Q: The target is UPF0235 protein DCY54_05825 from Chlamydiota: MTILVVKVTAQASHHSFVSWDQKMLRVRLKAAPEKGQANAALLIYLSRMLGIPRQAIEMTRGHTSRVKYLKIDGVSREALSERIEKSLSLESHQK

The starting nanobody, numbered sequentially, is: QVQLQESGGGLVQAGGSLRLSCAAAGRTSSIFARGWFRQAPGKEREFVGTMNMRDGSAYYADSVKGRFIISRDNAKNTVYLQMNSLKPEDTAVYYCAAPADTPGGDDIETYWGQGTQVTVSS

Folding the sequences together gives this model.
Amino acid sequence: MTILVVKVTAQASHHSFVSWDQKMLRVRLKAAPEKGQANAALLIYLSRMLGIPRQAIEMTRGHTSRVKYLKIDGVSREALSERIEKSLSLESHQK
Amino acid sequence: QVQLQESGGGLVQAGGSLRLSCAAAGRTSSIFARGWFRQAPGKEREFVGTMNMRDGSAYYADSVKGRFIISRDNAKNTVYLQMNSLKPEDTAVYYCAAPADTPGGDDIETYWGQGTQVTVSS
């Protein structure tokens, strides 16, 4: 099991990984900020990007905060970092 | 649009082995992971393990790591759970799960099998 800390910016034009410092992932989401919509979108997006079932991801803290704490059962800490960095590299080459 | 069918469950003595299968049919090309979960009577469903279908890597819950192995046969759209050194606490209904991208790519849908019973006697 791996703990991931995510800072979310809602109401973006598309979902994207923004930055990763080995402790906090910054993410933009195409979702409304209220009523759990951003939380649901985050879990769906991470499921796809990390290649794990959504049910392997649990938000343990930060349901009403921009900073979310996630328990992730489907990826090692090393693989998590690798997949985040790969996604960030692809985003930077889109320019 | 995806159907999953588990098989291979049964009764086995502690220390024994079983291999579960999860065959996928339908729109399988959109599946990006294959997971195994289990639920014992009176307990919540728990994560067992998952395989990333893009690179074939697998990850396991600590309670089964070193004893359970996920493998796949892409030609048959099937994943397997090899369960070795079984313990009474492994007794549960085992479910396979397959998250898949929806058309348009904005969402995912997770498909579940109906479950297969594994009973480990002491």
């Amino acid at each position: 099991m791996t703990i991931l800390v995510v800072k979310v910016t809602a109401q973006a034009s598309h979902h994207s990984f923004v930055s990763w410092d080995q402790k906090m992932l910054r993410v933009r989401l195409k979702a409304a900020p209220e009523k759990g919509q951003a939380n649901a979108a985050l879990l769906i997006y991470l499921s796809r990007m990390l290649g794990i079932p959504r049910q392997a991801i649990e938000m343990t803290r930060g349901h009403t905060s921009r900073v979310k704490y996630l328990k992730i059962d489907g990826v090692s800490r090393e693989a998590l970092s690798e997949r985040i960095e790969k996604s960030l590299s692809l985003e930077s080459h889109q320019k | 649009q995806v159907q999953l069918q588990e098989s291979g469950g049964g009764l086995v003595q502690a220390g024994g082995s079983l291999r579960l299968s999860c065959a996928a049919a339908g729109r399988t090309s959109s599946i990006f992971a294959r997971g195994w979960f289990r639920q014992a009577p009176g307990k919540e469903r728990e994560f067992v393990g998952t395989m990333n279908m893009r690179d074939g890597s697998a990850y396991y819950a600590d309670s089964v790591k070193g004893r359970f192995i996920i493998s796949r046969d892409n030609a048959k759209n099937t994943v397997y759970l090899q369960m070795n050194s079984l313990k009474p606490e492994d007794t549960a209904v085992y479910y396979c799960a397959a998250p898949a991208d929806t058309p348009g790519g904005d969402d995912i849908e997770t498909y579940w099998g109906q479950g297969t019973q594994v009973t480990v006697s002491s």

A: All structures and binding effects here are computed rather than measured, so they may be mistaken.

Q: The first step is Thr110→Ile in the binder's CDR3, where threonine rests against target Gln55. Is the variant expected to keep, gain or lose binding?

A: It is likely to lose a great deal, and no reliable pose emerges. Threonine's hydroxyl may suit the polar glutamine better than a hydrocarbon does.

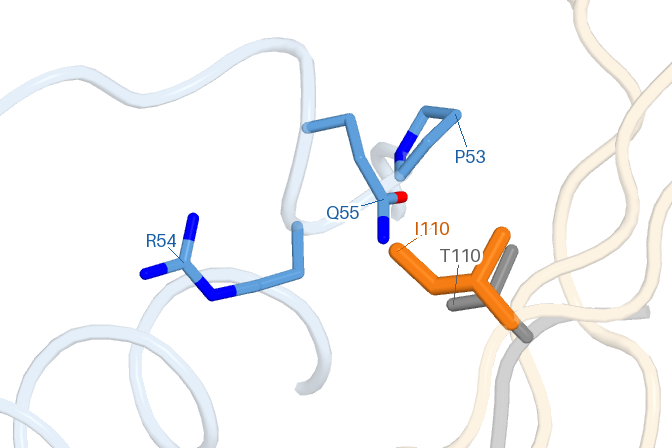
Thr110→Ile near target Pro53, Arg54 and Gln55, with the old side chain gray, the new one orange and target residues blue. Only one of the repeated predictions is pictured each time, with dashes for its possible hydrogen bonds; the description keeps to bonds found in a majority of the models.

Q: Binder Ser30 in CDR1 has no lasting contact, while Pro99 in CDR3 lies against target Pro53. Ser30→Asp with Pro99→His would impair recognition: true?

A: True, predicted recognition is badly impaired, and the binder cannot be placed with confidence. Losing the rigid proline is a plausible cause, but neither mutation is tested alone.

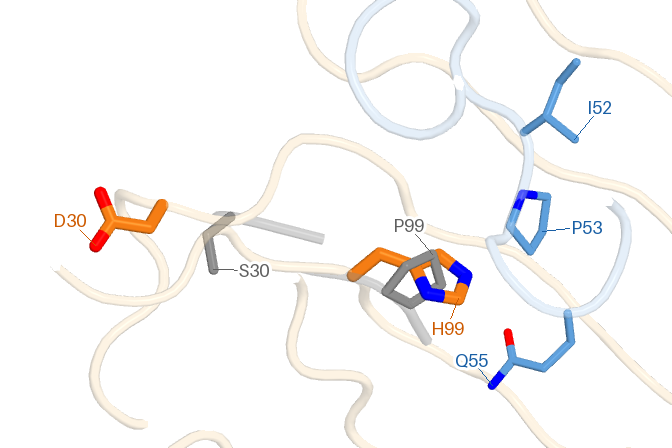
Pro99→His and Ser30→Asp, with target Ile52, Pro53 and Gln55.

Q: Binder Tyr59 in CDR2 covers target Asp73 through Ser76 and hydrogen-bonds to the Met1 backbone. Gly105 in CDR3 grazes target Arg48. Is Tyr59→Asn with Gly105→Ile deleterious?

A: Yes, predicted binding falls. Asn59 keeps only target Val75 and adds a hydrogen bond to Arg83, while Ile105 still just grazes Arg48. New CDR3 contacts elsewhere may not repay the ring's lost coverage.

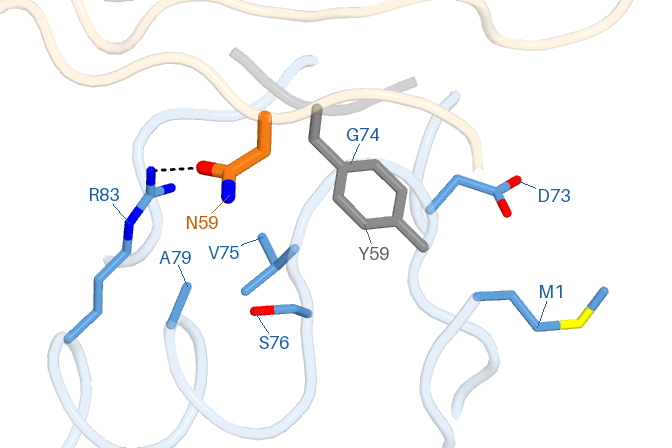
Tyr59→Asn, with target Met1, Asp73 through Ser76, and Arg83.

Q: Binder Asn52 in CDR2 leans on target Arg83. Is Asn52→Tyr bad news for binding?

A: Yes, modelled binding suffers. Tyrosine reaches target Gly51 as well as Arg83, but the pose shifts, and binder Ala33 and Thr50 lose contacts while others form. The ring may be too bulky for the original fit.

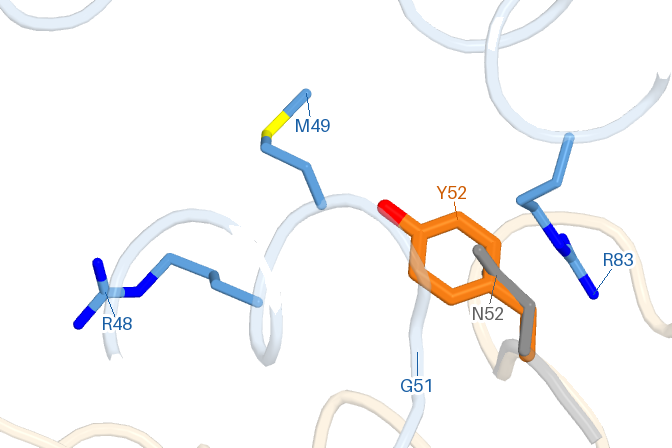
Asn52→Tyr, with target Arg48, Met49, Gly51 and Arg83.

Q: Next, Tyr59→Val replaces the ring over target Asp73 through Ser76, and Asp107→Asn changes a CDR3 residue whose backbone bonds to target Arg48. Is that enhancing, neutral or detrimental?

A: Strongly detrimental in the prediction, with no dependable pose. Either the shorter side chain or the lost charge near an arginine could be responsible.

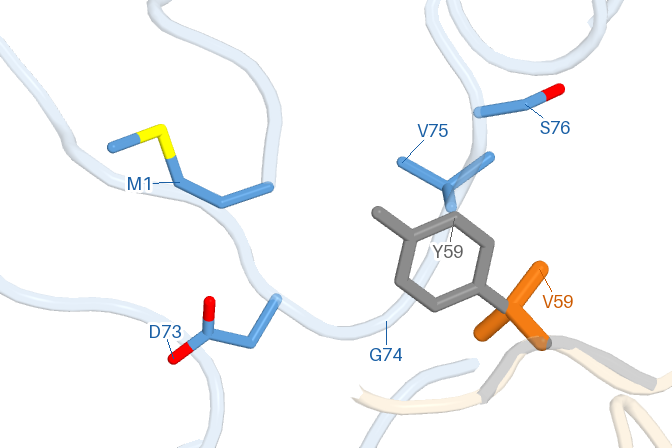
Tyr59→Val, with target Met1 and Asp73 through Ser76.

Q: Binder Ile108 in CDR3 meets target Ile44. Assess whether Ile108→Tyr damages binding.

A: It does; computed binding suffers severely. Tyrosine keeps target Ile44 and adds hydrogen bonds to Ser47 and the Arg54 backbone, while binder Phe32 loses target Gly51. The contacts don't explain so large a drop.

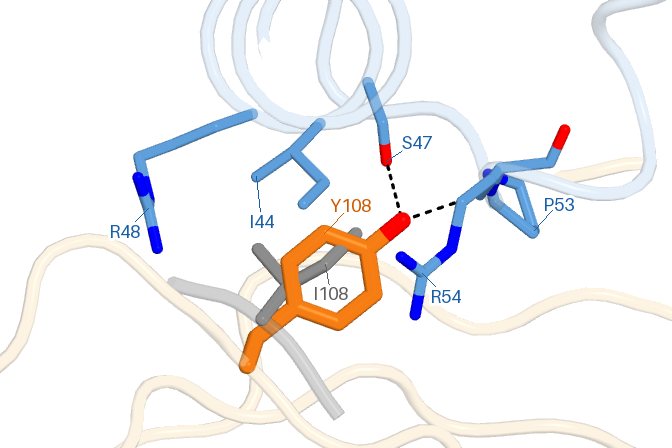
Ile108→Tyr, with target Ile44, Ser47, Arg48 and Arg54.

Q: Binder Phe32 in CDR1 lies across target Ser47, Arg48 and Gly51, and Thr110 touches target Gln55. Should Phe32→Met with Thr110→Ser keep, gain or lose binding?

A: A heavy loss is likely, and no convincing pose appears. A flat ring and a methyl group disappear together, so either could matter.

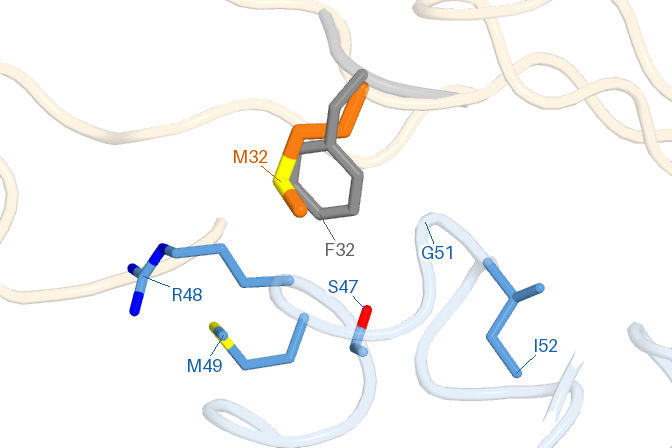
Phe32→Met, with target Ser47 through Ile52.

Q: Binder Ala33 in CDR1 touches target Ile52, and Tyr59 spans target Asp73 through Ser76. Ala33→Gly with Tyr59→Asn would impair recognition: true?

A: True, recognition is predicted to weaken. Gly33 merely brushes target Gly51, and Asn59 holds only Val75. Both mutations remove nonpolar surface, which probably outweighs the polar contacts gained elsewhere in CDR2.

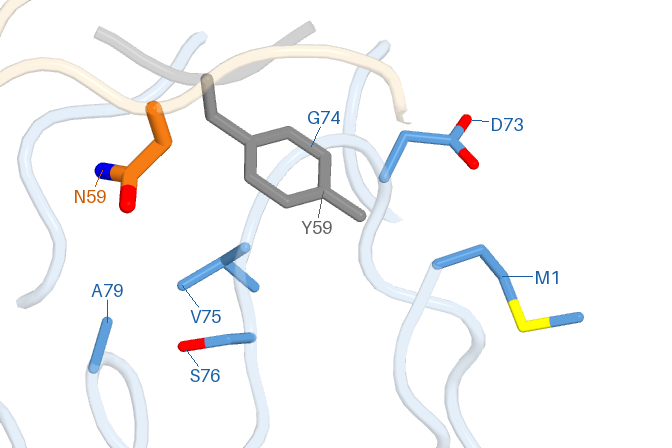
Tyr59→Asn, with target Met1, Asp73 through Ser76, and Ala79.

Q: Binder Thr50 in CDR2 sits against target Pro53 and Gly74, and Asp101 in CDR3 forms a salt bridge with target Arg48. Is Thr50→Ala with Asp101→Asn deleterious?

A: No, it is predicted to be advantageous, and both mutations enter the current lead. Ala50 contacts target Ile52, Asn101 hydrogen-bonds to Arg48, and binder Asn52 gains a bond to the target's Leu50 backbone. A smaller residue at 50 may let CDR2 settle closer, though neither mutation can take sole credit.

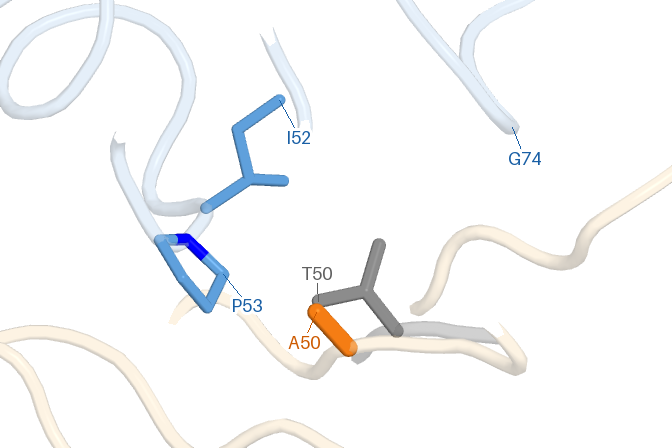
Thr50→Ala, with target Ile52, Pro53 and Gly74.

Q: In the current lead, binder Arg54 in CDR2 hydrogen-bonds to the backbone of target Arg48. Is Arg54→Asp bad news?

A: Yes, predicted binding drops sharply. Aspartate finds no stable contact, and binder Asn52 and Tyr59 each lose a hydrogen bond. It probably lacks the reach and donor groups to engage a backbone carbonyl.

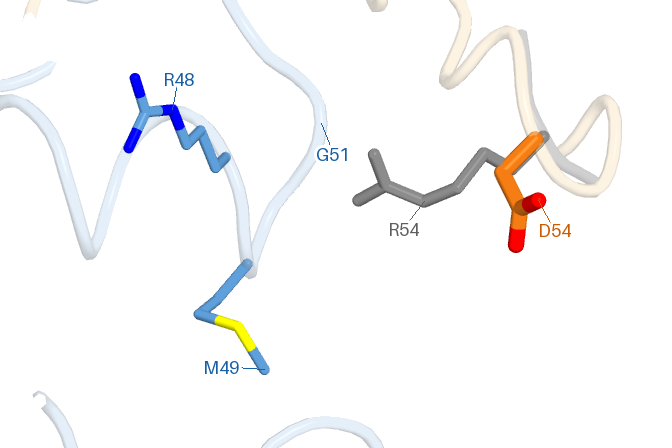
Arg54→Asp, with target Arg48, Met49 and Gly51.

Q: Binder Pro99 rests on target Pro53, and Asn101 bonds to target Arg48. How would you classify Pro99→Glu with Asn101→Asp: enhancing, neutral or detrimental?

A: Markedly detrimental, as modelled. Glu99 keeps target Pro53 and bonds to the Arg54 backbone, and Asp101 restores its salt bridge, but binder Tyr60 and Thr110 lose hydrogen bonds. Replacing proline may loosen CDR3, although the reversal at 101 could contribute.

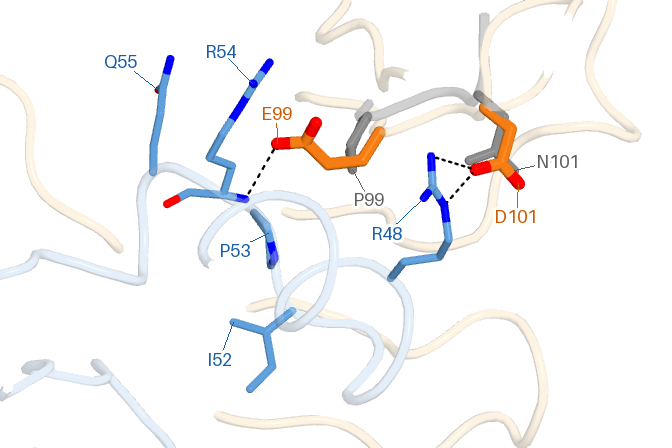
Pro99→Glu and Asn101→Asp, with target Arg48, Pro53 and Arg54.

Q: Binder Gly35 in CDR1 skims target Pro53. Tyr59 now contacts target Ile52, Gly74 and Val75, and bonds to Arg83 and the Leu50 backbone. Does Gly35→Leu with Tyr59→Ile damage binding?

A: It does, heavily by prediction, leaving no trustworthy pose. Leucine may crowd the space glycine leaves, or isoleucine may fit poorly; this step cannot separate them.

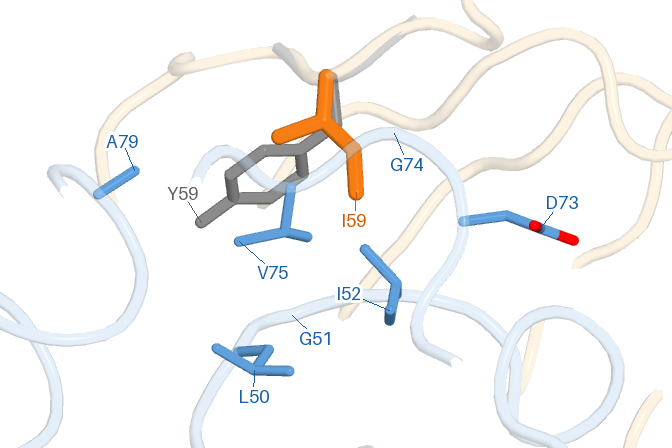
Tyr59→Ile, with target Leu50, Ile52, Gly74 and Val75.

Q: Arg54→Leu again changes the binder residue bonded to the target's Arg48 backbone. Is binding expected to hold, rise or fall?

A: It is likely to fall steeply. Leucine makes no lasting contact. Since both an acidic and a nonpolar replacement fare badly, arginine's long, hydrogen-donating side chain seems to be what counts.

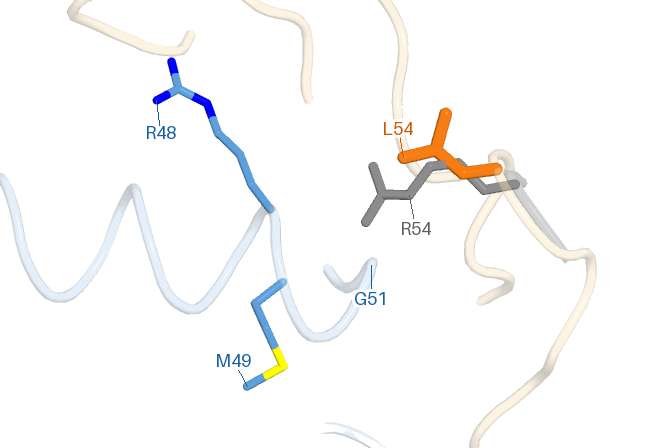
Arg54→Leu, with target Arg48, Met49 and Gly51.

Q: Binder Ala33 now nestles against target Gly51 and Ile52. Ala33→Ser would impair recognition: true?

A: True, predicted recognition is greatly impaired, and the pose becomes uncertain. Burying a hydroxyl in this snug, nonpolar spot is probably costly.

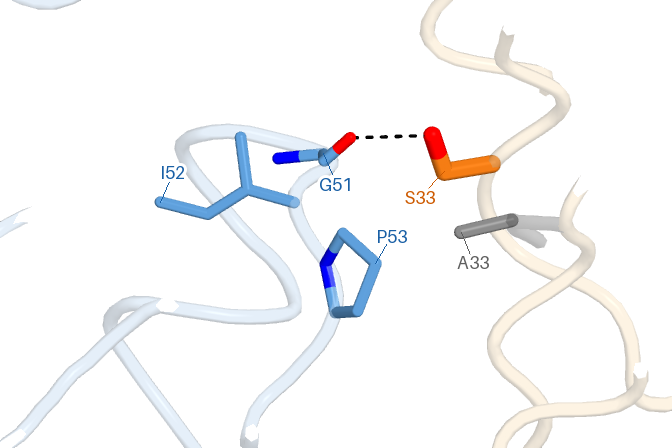
Ala33→Ser, with target Gly51, Ile52 and Pro53.

Q: Binder Tyr59 still touches target Ile52, Gly74 and Val75, with hydrogen bonds to Leu50 and Arg83. Is Tyr59→Leu deleterious?

A: No, it is computed to be advantageous and joins the current lead. Leucine settles against target Val75, Ala79 and Arg83, and the binder's framework residues Phe37 and Phe47 gain contacts. A closer nonpolar fit apparently outweighs several lost polar bonds.

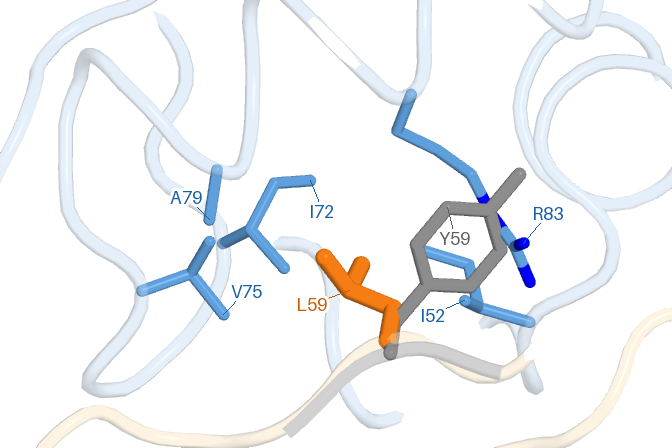
Tyr59→Leu, with target Ile52, Val75, Ala79 and Arg83.

Q: With binder Leu59 against target Val75, Ala79 and Arg83, is Leu59→Ser bad news?

A: Yes, expected binding suffers badly. Serine touches target Gly74 and hydrogen-bonds to Arg83, but binder Phe37, Phe47 and Ala50 each lose a contact. A small polar residue probably leaves the patch unfilled.

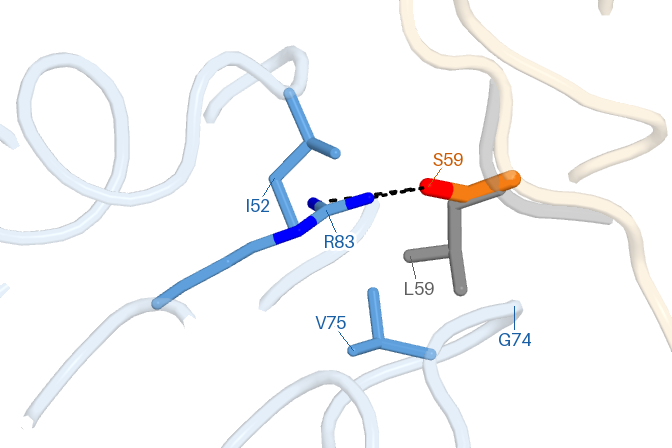
Leu59→Ser, with target Ile52, Gly74, Val75 and Arg83.

Q: Binder Ile108 contacts target Ile44, Arg48 and Arg54, and Thr110 hydrogen-bonds to target Gln55. Is Ile108→Asn with Thr110→Tyr enhancing, neutral or detrimental?

A: The prediction is strongly detrimental, with no credible pose. Lost nonpolar contact at 108 or added bulk at 110 could each explain it.

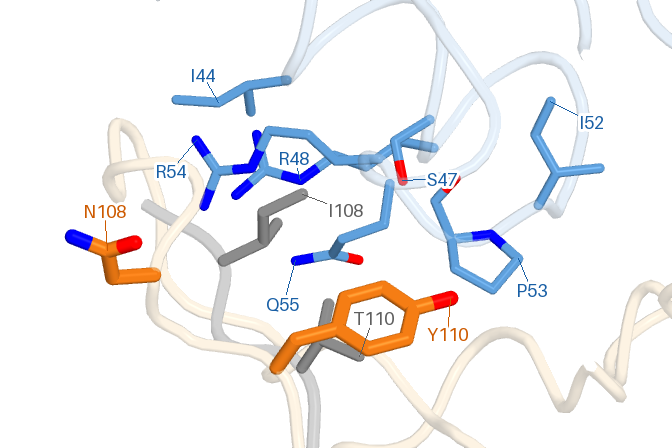
Ile108→Asn and Thr110→Tyr, with target Ile44, Arg48, Arg54 and Gln55.

Q: In CDR2, binder Asp55 forms a salt bridge with target Lys86 and touches Leu90. Ser57 bonds twice to target Arg83 and touches Lys86. Assess whether Asp55→Gln with Ser57→His damages binding.

A: It does; modelled binding suffers greatly. Gln55 only brushes the target's helix, and His57 keeps just the backbone bond to Arg83. Losing the salt bridge and the hydroxyl's bond together is the likely cause.

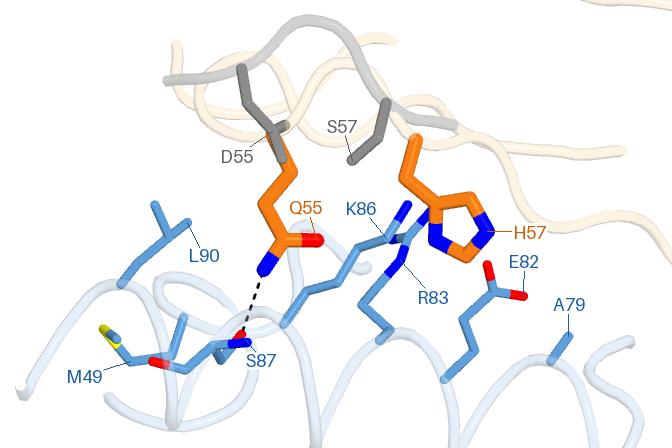
Ser57→His and Asp55→Gln, with target Arg83, Lys86, Ser87 and Leu90.

Q: Which design comes out best overall?

A: The one carrying Thr50→Ala, Tyr59→Leu and Asp101→Asn. It is predicted to bind far better than the start, with a confidently modelled interface: QVQLQESGGGLVQAGGSLRLSCAAAGRTSSIFARGWFRQAPGKEREFVGAMNMRDGSALYADSVKGRFIISRDNAKNTVYLQMNSLKPEDTAVYYCAAPANTPGGDDIETYWGQGTQVTVSS

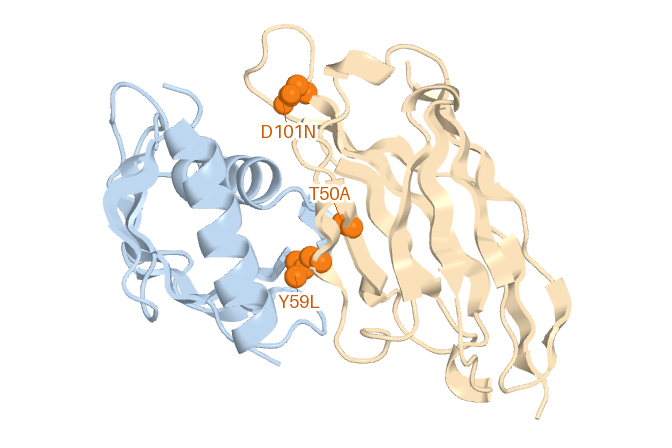
The whole final complex, with the target pale blue, the binder pale orange and side chains that differ from the start as orange spheres.

Q: What does this target want from a binder?

A: The predictions favor small nonpolar residues against the target's Gly51–Ile52 loop, namely binder Ala33 and Ala50, and leucine at 59 against target Val75, Ala79 and Arg83. Binder Phe32, Phe37, Phe47, Pro99, Ile108 and Trp112 supply much of the remaining packing, though only Ile108 among them is varied alone.

For polar contacts, they favor binder Arg54 reaching the target's backbone, Asp55 at target Lys86, Ser57 at Arg83, Asn101 at Arg48 and Thr110 at Gln55. The evidence for 50, 55, 57 and 101 comes only from paired mutations.

They disfavor tyrosine at binder positions 52 and 108, serine at 33 and 59, isoleucine at 110, and aspartate or leucine at 54. Here an extra hydrogen bond is not expected to make up for a poorer fit.